# Nanobody substitutions against an ArsR family transcriptional regulator

The target is an ArsR family transcriptional regulator from Planctomycetia: MTAAMSQPSEPSDVPGVDACASYLKALADPHRLQIIRALQQGAMSVSDIALLLELEIANASHHLRVLYHAQIVTTHKEGKFVYYDLNPAFLKSKAASSFDFGCCKFDLRNLE

The starting nanobody, numbered sequentially along the chain: EVQLVESGGGLVQAGGSLRLSCVASGIDVSISFMAWYRQPPGNERDWVATIFLELIRYADSVKGRFTVSRDNAKNTLYLQMNSLEPEDTATYYCWDKRNNIWGQGTLVTVSS

The two are predicted to dock like this:
Amino acid sequence: MTAAMSQPSEPSDVPGVDACASYLKALADPHRLQIIRALQQGAMSVSDIALLLELEIANASHHLRVLYHAQIVTTHKEGKFVYYDLNPAFLKSKAASSFDFGCCKFDLRNLE
Amino acid sequence: EVQLVESGGGLVQAGGSLRLSCVASGIDVSISFMAWYRQPPGNERDWVATIFLELIRYADSVKGRFTVSRDNAKNTLYLQMNSLEPEDTATYYCWDKRNNIWGQGTLVTVSS
Repeated sequence: MTAAMSQPSEPSDVPGVDACASYLKALADPHRLQIIRALQQGAMSVSDIALLLELEIANASHHLRVLYHAQIVTTHKEGKFVYYDLNPAFLKSKAASSFDFGCCKFDLRNLE
Repeated sequence: EVQLVESGGGLVQAGGSLRLSCVASGIDVSISFMAWYRQPPGNERDWVATIFLELIRYADSVKGRFTVSRDNAKNTLYLQMNSLEPEDTATYYCWDKRNNIWGQGTLVTVSS
């Protein structure tokens, strides 16, 4: 099992089965895991990610859109470019080593 | 606090080689998103290479001639530069993305 179940927090913080499954599905791809590890180091544009992973722009954009729709990443503009960053709602700090979805924690340190 | 200190620059004949070092403190090079940049005299800084975990990427102008590596025990990033050309003349900087910290730079001069 690639993610460990955590102790439930407050009832309002525990997503239902469908929401939890959607988070896990968004993370179940090697490129998307690499994107998350890279974003721990700071926000990146689609072109930064495409270069880093040697992907076509459309492919990198697709992966980012999947993560965005699952709310795992957020966006902001700096000048002409859109940058993606990890959603702080799932992290205790930007330096955090795990995502806390309420139903489980996903340990980012072990993704090499 | 985070510090990066470059060294290894100098004067070299065209076709020669140099190895630059970037000694880091306050970060762990083995897991950091780091890059080499260079600034030719009178010009903007140009991206040279990026290293993050097992992922290494090079600018087209240096691909095949330059190699990035690291020594985790010494917390040091290296840039091995072979087949140097006069257009490689620049001040070389290492950069840490997470903290947005630059080293002081080390000057490389390639004479014809």

All structures and binding outcomes here are computed predictions, with no affinity measurements behind them.

## I to R at position 31 and F to L at position 52

Change: I to R at position 31 and F to L at position 52. Predicted effect on the binder's hold on the target: much looser. In the starting design, I31 in CDR1 only grazes target Q41, while F52 in CDR2 lies against the helical residues R37, A38 and Q41. The candidate cannot be placed reliably. Losing the broad ring may matter, but the two substitutions are not separated.

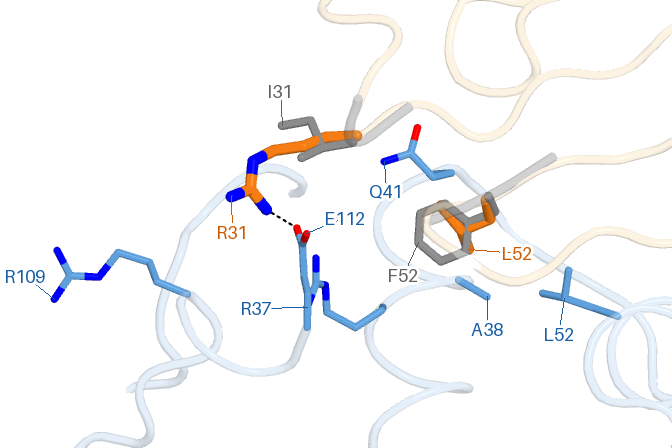
I to R at position 31 and F to L at position 52, near target R37, A38 and Q41, with old side chains gray, new ones orange and target residues blue. In every panel, a dashed line is a polar contact in that particular model; the text goes by what most predictions agree on, which may be fewer bonds.

## L to R at position 53 and L to I at position 55

The mutant with L to R at position 53 and L to I at position 55 is classed as strongly affinity-reducing in the prediction. In the original CDR2, L53 brushes target R37 and L55 rests on target L52. No dependable binding mode emerges. Repulsion between two arginines is plausible, though either substitution could be responsible.

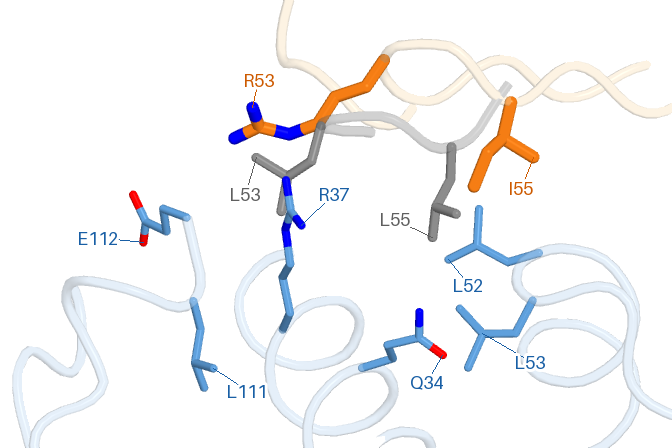
L to R at position 53 and L to I at position 55, with target Q34, R37 and L52.

## R to N at position 57

A change is made to the binder: R to N at position 57. The predicted outcome for binding is a steep decline. R57 in CDR2 hydrogen-bonds to the backbone of target L51 and L52, lies along L52 and E54, and forms a salt bridge with E54. The candidate's placement is uncertain. Short, neutral asparagine probably cannot replace that reach and charge.

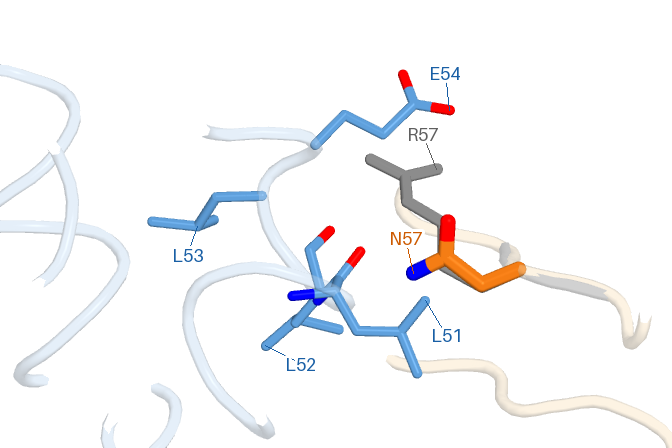
R to N at position 57, laid onto the earlier pose beside target L51, L52 and E54.

## R to Y at position 98

Upon substitution of R to Y at position 98, the complex is predicted to form far less readily. R98 in CDR3 leans on target Q41, and their backbones share a hydrogen bond. Tyrosine could in principle keep that bond, so the lack of a trustworthy pose may reflect its rigid ring or the lost charge.

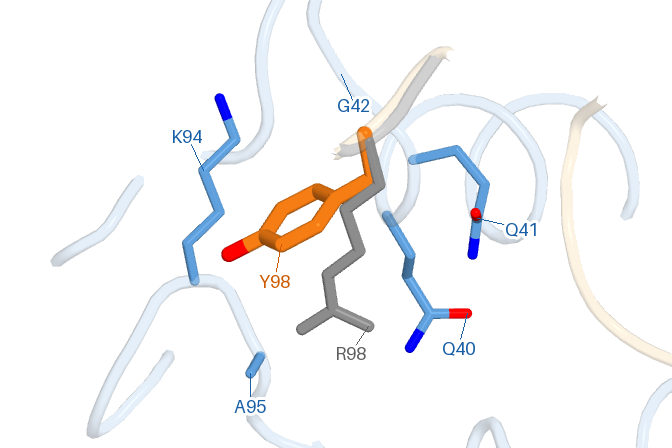
R to Y at position 98, laid onto the earlier pose near target Q40, Q41 and A95.

## F to M at position 52

The variant with F to M at position 52 looks, in the model, like a much worse binder than the running best. Methionine is hydrophobic too, yet gives no settled pose. A flat ring may cover target R37, A38 and Q41 better than a flexible chain can.

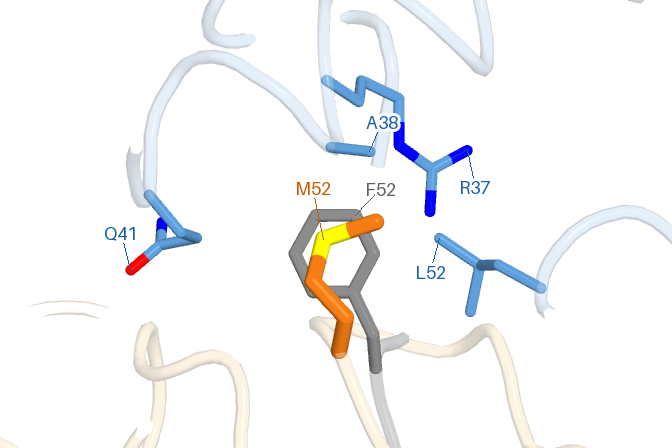
F to M at position 52, with target R37, A38 and Q41.

## L to V at position 55

Against the target, the form with L to V at position 55 is predicted to perform far worse than the running best. Its docking is unresolved. Valine is shorter and branches nearer the backbone, so it may fall short of target L52, which the leucine touches.

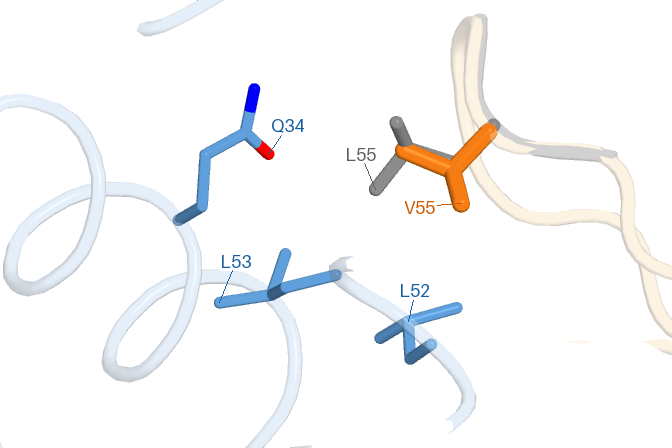
L to V at position 55, laid onto the earlier pose near target Q34, L52 and L53.

## F to N at position 33 and L to I at position 55

Change: F to N at position 33 and L to I at position 55. Predicted effect on the binder's hold: much looser. F33 in CDR1 contacts target Q41, M44 and L52 and makes a backbone hydrogen bond to Q41. No reliable complex results. Polar asparagine may suit this partly greasy patch poorly, but isoleucine also reshapes the side chain facing target L52.

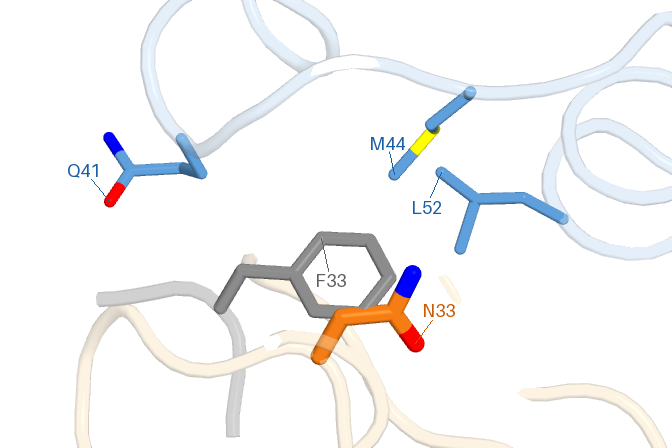
F to N at position 33, with target Q41, M44 and L52.

## L to Q at position 55

The mutant with L to Q at position 55 is classed as strongly affinity-reducing in the prediction. The model finds no firm placement. A polar amide is probably a poor partner for target L52, and together with valine it suggests that both shape and hydrophobicity matter here.

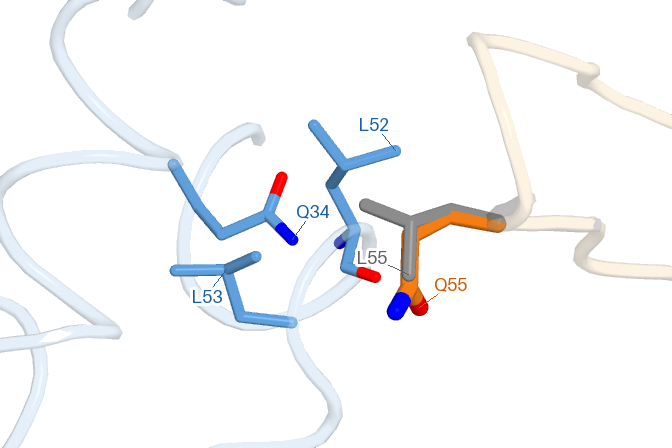
L to Q at position 55, laid onto the earlier pose near target Q34, L52 and L53.

## K to F at position 97

The binder receives a CDR3 substitution, K to F at position 97, and the predicted outcome for binding is a decline. K97 runs along target Q41, G42 and M44, where a helix gives way to a loop, and hydrogen-bonds to the A43 backbone. The new pose is uncertain. Phenylalanine has no side-chain hydrogen-bond donor, which may explain the loss.

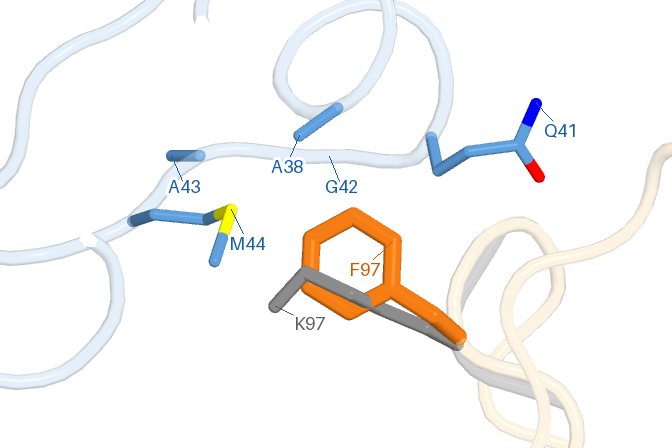
K to F at position 97, laid onto the earlier pose beside target Q41, G42, A43 and M44.

## S to T at position 32 and T to Y at position 50

Upon substitution of S to T at position 32 and T to Y at position 50, the complex is expected to form far less readily. S32 in CDR1 only skims target Q41, and T50 in CDR2 only skims target L52. The candidate has no convincing pose. Tyrosine might crowd the interface, but neither substitution is tried alone.

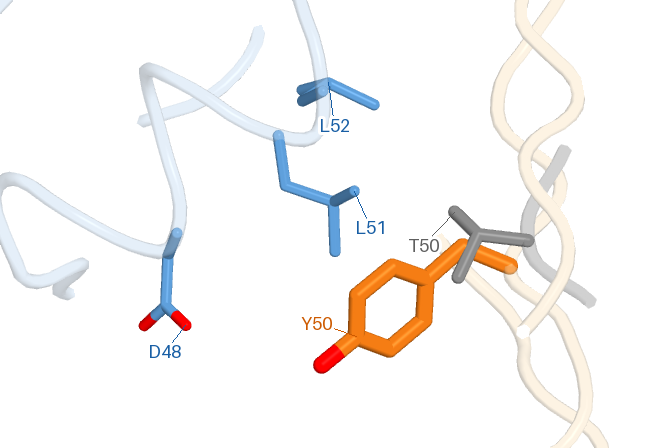
T to Y at position 50, with target D48, L51 and L52.

## L to P at position 53

The variant with L to P at position 53 looks, as modelled, like a much worse binder than the running best. Leucine's faint contact with target R37 hardly explains why no clear pose remains. Proline restricts the backbone and may distort CDR2 next to F52.

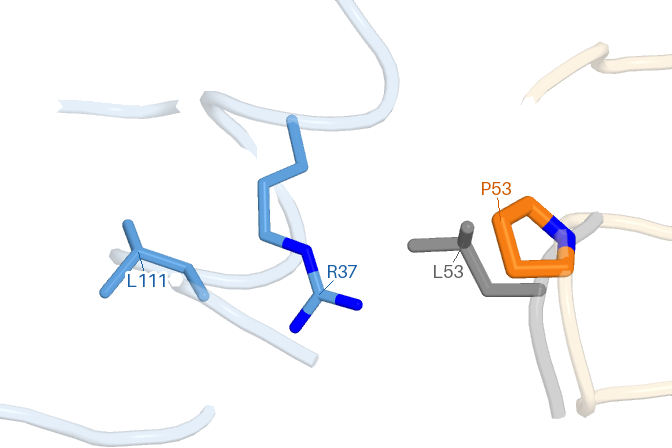
L to P at position 53, laid onto the earlier pose near target R37 and L111.

## S to R at position 32 and N to D at position 100

Against the target, the form with S to R at position 32 and N to D at position 100 is predicted to perform better than the running best, which is still the starting design. Position 32 only grazes target Q41 with either residue, and position 100 in CDR3 has no stable target contact before or after. The contacts do not explain the gain, and neither substitution can be credited alone. Both are carried forward.

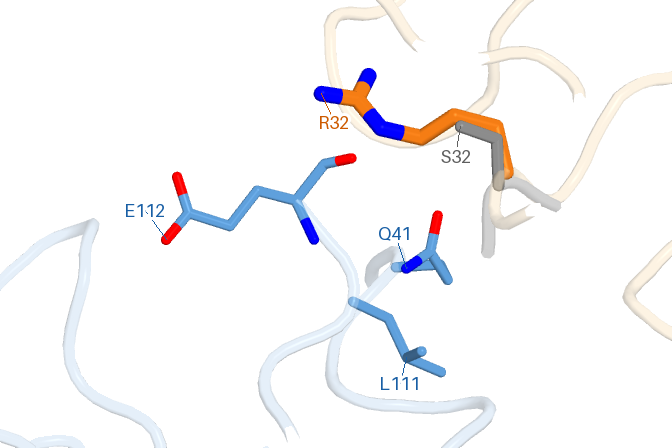
S to R at position 32, with target Q41, L111 and E112.

## L to E at position 53

Change: L to E at position 53. Predicted effect on the binder's hold: tighter. In the running best, binder L53 now sits against target R37. Glutamate keeps that contact and adds a salt bridge, so charge pairing is the likely source of the gain. E53 is carried forward.

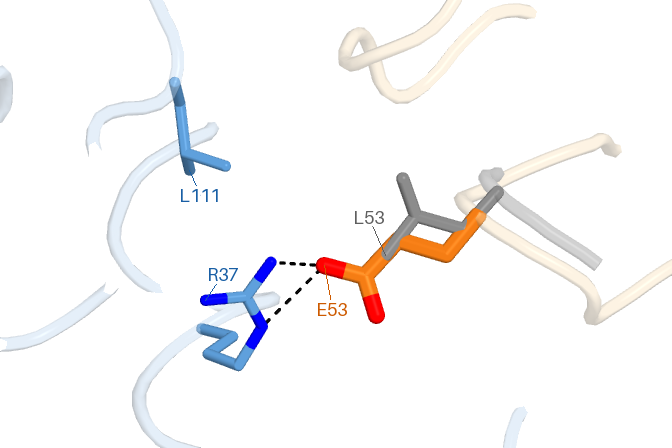
L to E at position 53, with target R37 and L111.

## F to L at position 33

The mutant with F to L at position 33 is classed as affinity-enhancing in the prediction. Leucine keeps the backbone hydrogen bond and contact with target Q41 but gives up M44 and L52. Elsewhere, binder R98 gains contact with target A95. The smaller hydrophobic side chain may let the loops settle more favorably. L33 joins R32, E53 and D100 in the running best.

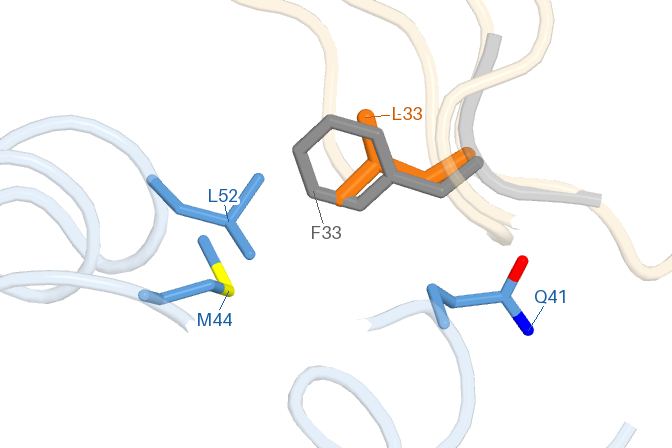
F to L at position 33, with target Q41, M44 and L52.

## L to P at position 55

A further change is made to the binder: L to P at position 55. The predicted outcome for binding is a sharp decline, with no credible pose. Proline probably gives up leucine's reach to target L52, and it may also strain CDR2.

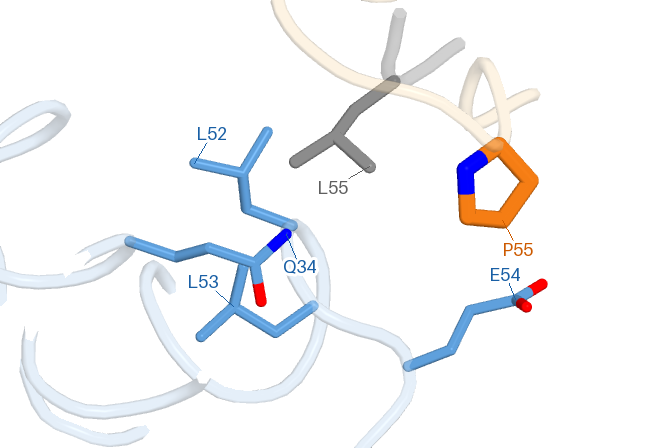
L to P at position 55, laid onto the earlier pose near target Q34, L52 and L53.

## R to V at position 32 and F to W at position 52

Upon substitution of R to V at position 32 and F to W at position 52, the complex is predicted to form less readily. Valine, like arginine, only brushes target Q41. Tryptophan meets the same target residues as F52 in the running best: R37, A38, Q41 and L52. Binder L33 gains contact with target L52, but I31 loses a backbone hydrogen bond to target Q41, and R98 leaves target A95. The larger ring may shift the binder, though losing R32 could also contribute.

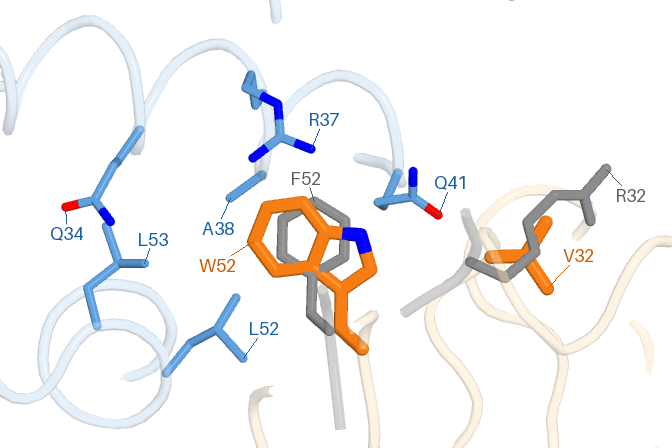
R to V at position 32 and F to W at position 52, with target R37, A38, Q41 and L52.

## E to L at position 53

The variant with E to L at position 53 looks, in the model, like a worse binder than the running best. Leucine touches target R37 but cannot form the salt bridge. Binder I31 also loses its hydrogen bond to target Q41, and R98 its contact with target A95. This reversal supports the value of a negative charge here, and E53 stays.

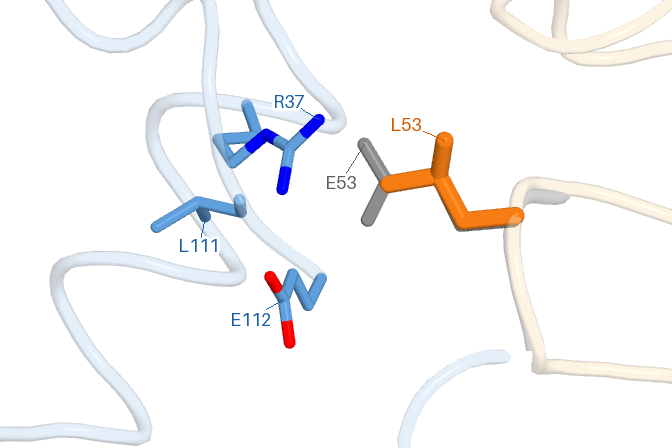
E to L at position 53, with target R37, L111 and E112.

## The resulting design

The overall best carries S to R at position 32, F to L at position 33, L to E at position 53 and N to D at position 100. It is predicted to bind far better than the starting design, with a confidently modelled interface.

Its sequence: EVQLVESGGGLVQAGGSLRLSCVASGIDVSIRLMAWYRQPPGNERDWVATIFEELIRYADSVKGRFTVSRDNAKNTLYLQMNSLEPEDTATYYCWDKRNDIWGQGTLVTVSS

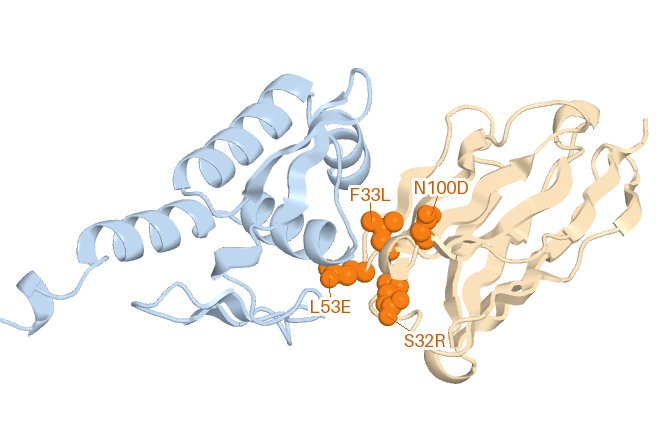
The whole final complex, with the target pale blue, the binder pale orange and the side chains that differ from the start as orange spheres.

## What the target wants from a binder

The predictions favor a binder that surrounds target Q41. Binder I31, L33 and R98 hydrogen-bond to it through their backbones, and F52 and K97 lie against it. Leucine is preferred to phenylalanine at position 33. Long, basic side chains suit CDR3, where K97 bonds to the backbone of target A43, and R98 bonds to that of target K94 while touching A95.

Along the helix bearing target R37, the predictions favor phenylalanine at binder position 52 and glutamate at 53. Around target L51 and L52, they favor leucine at binder position 55 and arginine at 57, with framework W47, never varied, resting on L51. Binder R32 and D100 are supported only as a pair.

The substitutions to avoid, by these predictions, are proline at 53 or 55, valine or glutamine at 55, methionine at 52, asparagine at 57, phenylalanine at 97 and tyrosine at 98.